The site on this histidine kinase from Lachnospiraceae poses a mixed chemical problem. A helical face interleaves hydrophobic side chains with charged ones, and beside it lies a strand offering backbone hydrogen bonds and an arginine. A binder has to cover the greasy patches while accommodating the polar groups around them.

Target sequence: MTQWKRLNSESSDYVIKNYDLDLIIKQAIHKYAPQFIHRKIRLYYPPVSIQVLTDEKWLLFIIEQVLSNSIKYTRQGSVTISVTPDKVLKIKDTGIGIAPEDVPRIFEKGFTGYNGRADKKSTGLGLYLCKQAAERLSHKISAESAPNTGTTISIDLHTDESIAN

Starting 65-residue minibinder: MTYEVLARDGDRYLLRDEDGEVHWYDAYVTIREPDGTELIYAIRDGTIPAAVIIDPDGRAVSIPL

All structures and outcomes were computed, with binding effects predicted by scoring modelled interfaces rather than measured. Each mutant was made from, and compared with, the best design so far, called the template.

At the start, the binder's third strand paired with the target backbone at L43 and Y45, while its fourth strand faced target H30, A33 and I37.

## Mutant 1

D26->T/I31->F/Y41->W ranked far lower than the starting design. In the binder, D26 had formed a salt bridge with target R42, I31 had nestled against target K26, I29, Y45 and P47, and Y41 had hydrogen-bonded to target H30. No reliable pose emerged, so the lost charge and the bulkier rings could not be judged separately.

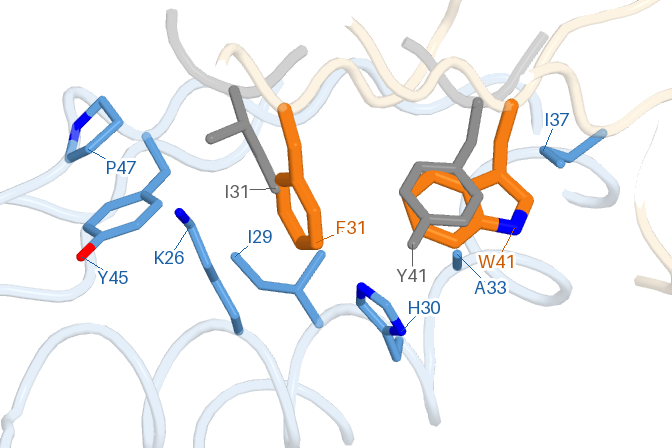
I31->F and Y41->W near target K26, I29, H30, A33 and Y45, with old side chains gray, new ones orange and target residues blue. In every panel, a dashed line is a polar contact in that particular model; the text counts only contacts that most of the models share.

## Mutant 2

With A27->G, predicted affinity fell sharply. This third-strand residue kept its backbone hydrogen bond to target R42, so the contacts did not explain the fall. Glycine's flexibility may have destabilized the strand.

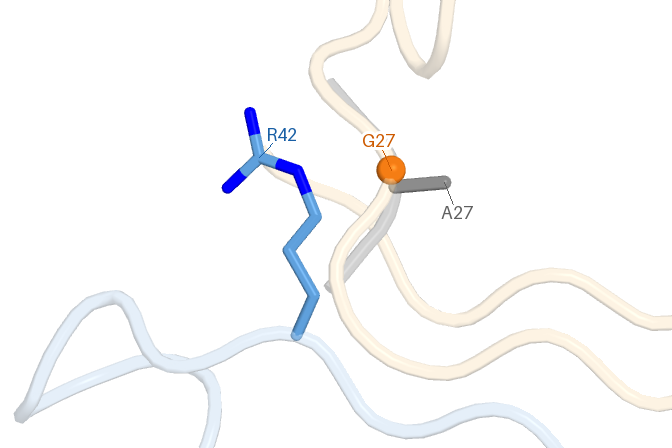
A27->G beside target R42.

## Mutant 3

I43->K was inferior by the score. The fourth-strand lysine still touched target I37, as isoleucine had, but brought a positive charge close to target K40. Repulsion probably made it a poorer fit.

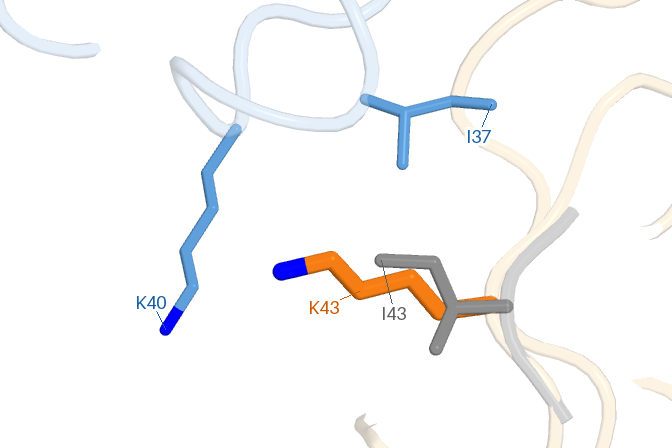
I43->K with target I37 and K40.

## Mutant 4

Y28->L/V29->T/E33->D underperformed badly in silico. Leucine retained the tyrosine's contacts with target I37, K40 and R42 but lost its backbone pairing with target L43. Threonine touched target L43 but no longer A33. Aspartate kept the salt bridge to target K26 while losing target P47 and lying near the like-charged target D22. Binder D26 also lost its salt bridge, suggesting a disturbance along the whole third strand.

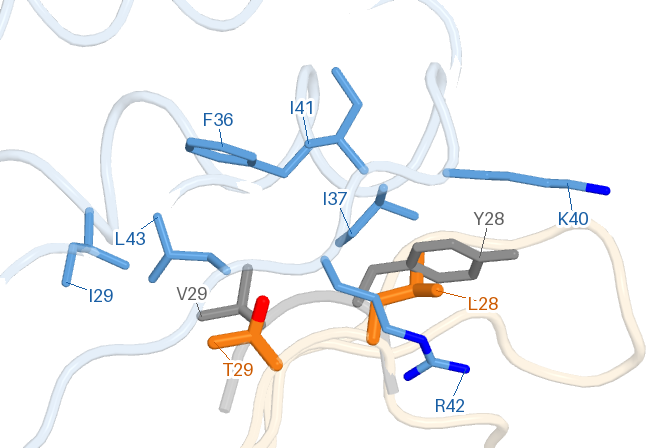
Y28->L and V29->T near target I37, K40, R42 and L43.

## Mutant 5

D11->P/D26->E/T47->G ranked higher and became the template. Proline in the loop still rested against target R42, but gave up the aspartate's salt bridge there and its contacts with target Y44. The longer glutamate preserved position 26's bridge to target R42, and loop position 47 made no lasting contact before or after.

Binder Y41 gained packing against target H30, yet binder T30 and R32 lost their backbone pairing and E33 lay near target D22. These mixed changes did not readily explain the gain, and no single mutation could be credited.

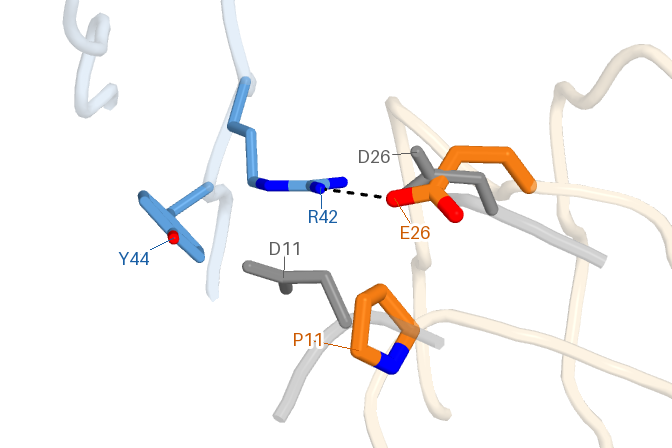
D11->P and D26->E with target R42 and Y44.

## Mutant 6

E33->D/Y41->L/P49->V was far inferior by the score, and could not be placed on the target with confidence. It shortened the acid that reached target K26, removed the tyrosine that bonded to target H30, and replaced a loop proline lying against target I37. Any of these could have contributed.

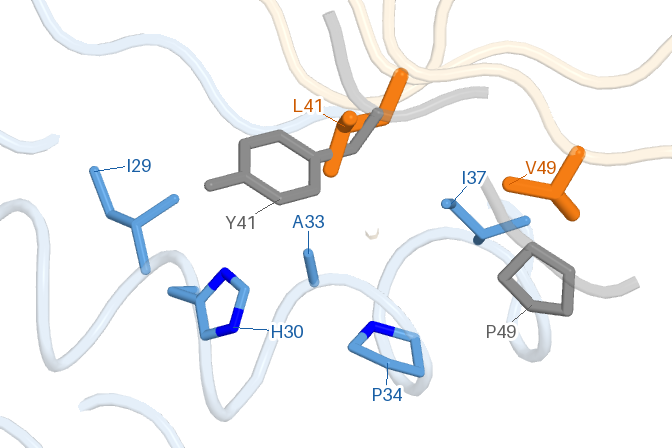
Y41->L and P49->V near target H30, A33, P34 and I37.

## Mutant 7

For E33->L/A42->T/P49->A, predicted affinity dropped steeply, leaving no dependable pose. Leucine could not supply the salt bridge to target K26, a plausible cost. However, fourth-strand A42, which had only grazed target I37, and P49, which had leaned on it, changed too.

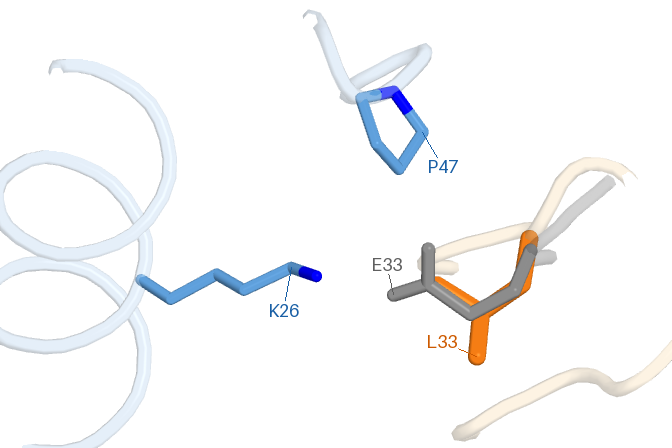
E33->L with target K26 and P47.

## Mutant 8

Y28->G/A42->K/I43->V ranked far below the template, and its placement was uncertain. Glycine removed the ring spanning target I37, K40 and R42, valine shortened another partner of target I37, and lysine added charge nearby. Thinner cover over that hydrophobic residue was a likely, though unisolated, cause.

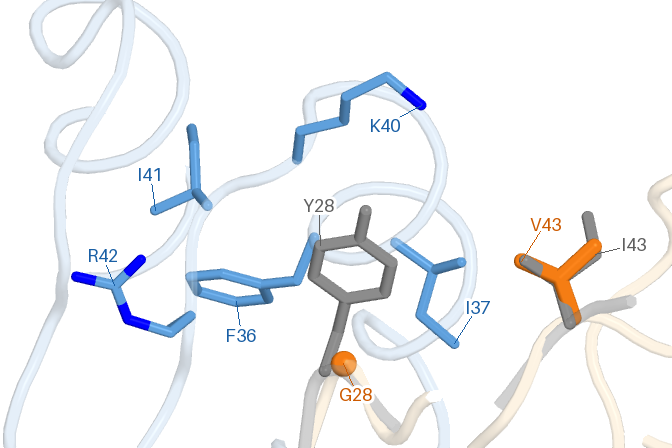
Y28->G and I43->V near target I37, K40 and R42.

## Mutant 9

V52->A outperformed the template in silico and was carried forward. Neither side chain at this fifth-strand position touched the target consistently, so contacts offered no explanation. The smaller residue may have altered the binder's own packing.

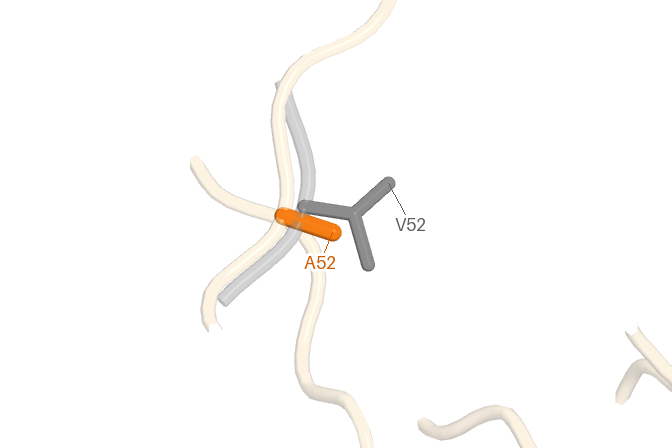
V52->A, with no target residue close enough to draw.

## Mutant 10

E33->I made predicted affinity fall a long way. The glutamate had bridged to target K26 and touched target P47, whereas isoleucine held no stable contact. Binder L65 also lost touch with target H30 and P34. The acid's interactions apparently outweighed any repulsion from target D22.

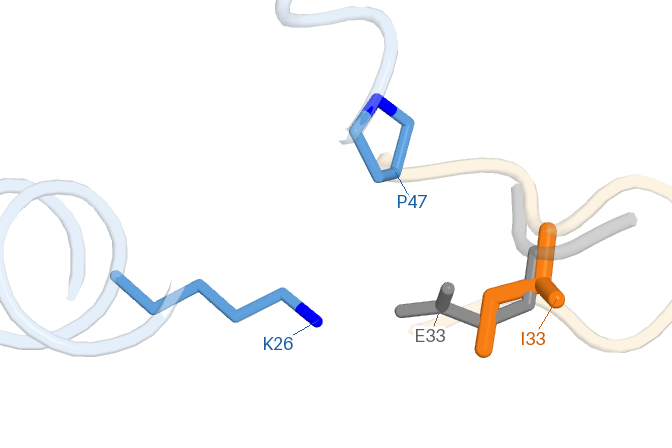
E33->I beside target K26 and P47.

## Mutant 11

L6->V/Y41->L/P56->R scored as greatly inferior and yielded no trustworthy pose. Of the replaced residues, only Y41 had engaged the target steadily, at H30 and A33. That made it the natural suspect, although the first-strand and loop mutations could have disturbed the fold.

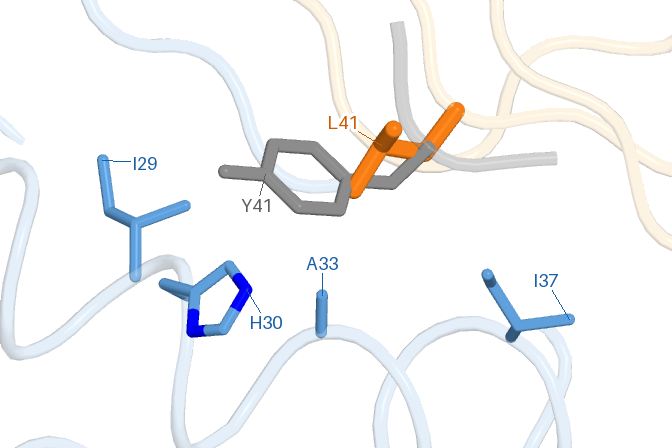
Y41->L near target I29, H30, A33 and I37.

## Mutant 12

P11->D/E33->D/Y41->L ranked much lower. The restored aspartate regained its hydrogen bond to target Y44, and binder T30 paired with target L43 again. But D33 lost the bridge to target K26, and L41 lost target H30, merely brushing target A33 and I37. Binder I31, P49 and P64 also shed contacts with the helix. Gains along the target's strand evidently did not offset losses on its helix.

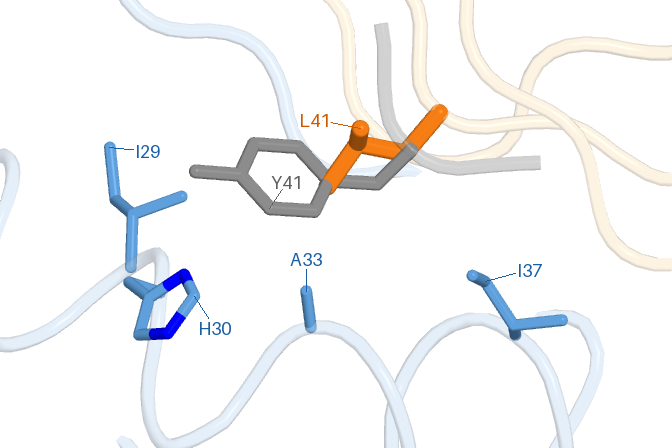
Y41->L alongside target I29, H30, A33 and I37.

## Mutant 13

I31->T underperformed in silico. Threonine stayed against target Y45 and P47 but no longer reached target K26 or I29. Binder V29 and Y41 picked up contacts, yet the smaller, polar residue probably filled this largely hydrophobic niche less well.

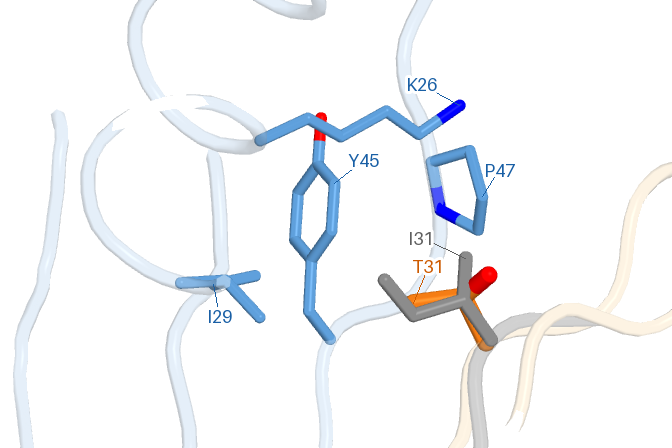
I31->T among target K26, I29, Y45 and P47.

## Mutant 14

With I48->T, predicted affinity rose, and this mutant became the template. The loop residue had no persistent target contact in either form, but binder Y41 gained packing against target I29, and binder I63 against target H30. The benefit may have come indirectly, through closer seating on the helix.

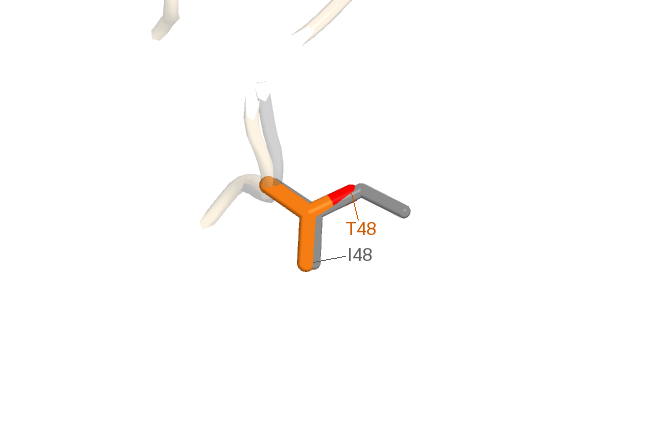
I48->T, with no target residue within drawing range.

## Mutant 15

Y28->P/V29->K/I43->P was much inferior by the score, with no convincing pose. Proline lacks the amide hydrogen used in strand pairing, so it could have disrupted both Y28's link to target L43 and the fourth strand, where I43 had met target I37. Lysine also put a charge where valine had touched target L43.

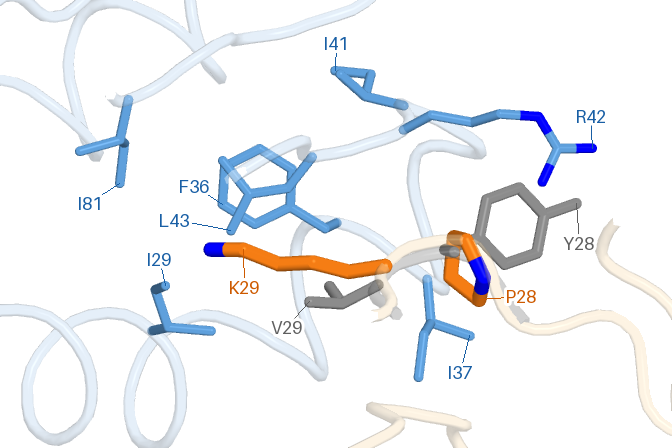
Y28->P and V29->K laid onto the template's pose, near target F36, I37, R42 and L43.

## Mutant 16

Y28->I ranked far lower. Isoleucine kept the backbone pairing with target L43 and the contact with target I37, but lost target K40 and R42. Binder Y41, P49 and I63 also lost some helix contacts. A broad ring seemed better suited to lying along the long lysine and arginine side chains.

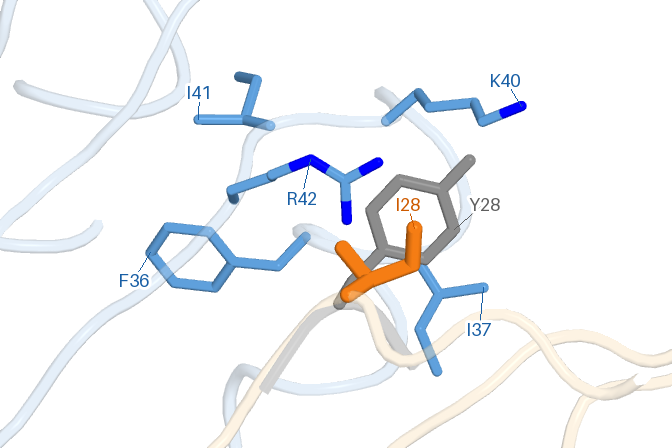
Y28->I with target I37, K40 and R42.

## The resulting design

The best design was mutant 14, carrying D11->P/D26->E/T47->G/I48->T/V52->A. It ranked far higher than the start, and its interface was predicted with confidence.

Final sequence: MTYEVLARDGPRYLLRDEDGEVHWYEAYVTIREPDGTELIYAIRDGGTPAAAIIDPDGRAVSIPL

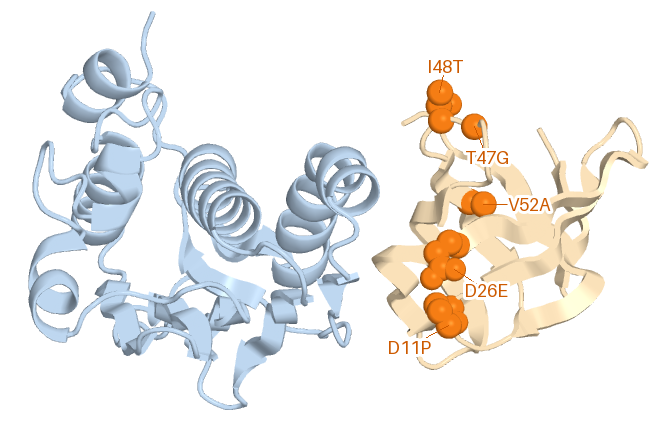
The final complex, with the target pale blue, the binder pale orange and the side chains that differ from the start as orange spheres.

## What this target wants

The predictions favored a binder strand running from target R42 to K26. Single mutations supported tyrosine at binder position 28 across target I37, K40 and R42, isoleucine at 31 against target I29 and Y45, and glutamate at 33 facing target K26. They also supported alanine over glycine at 27 and a hydrophobic residue at 43 over target I37.

Evidence was less direct for an acid at binder position 26 pairing with target R42, valine at 29 on target L43, tyrosine at 41 bonding to target H30, and proline at 49 against the helix, since these changed only in combinations. Binder residues 63 to 65 added further cover around target H30.

The predictions disfavored positive charge near target K40, smaller or polar replacements for the main packing residues, and glycine or proline in the contacting strands. They favored keeping that contact surface while varying positions outside it, such as binder 48 and 52.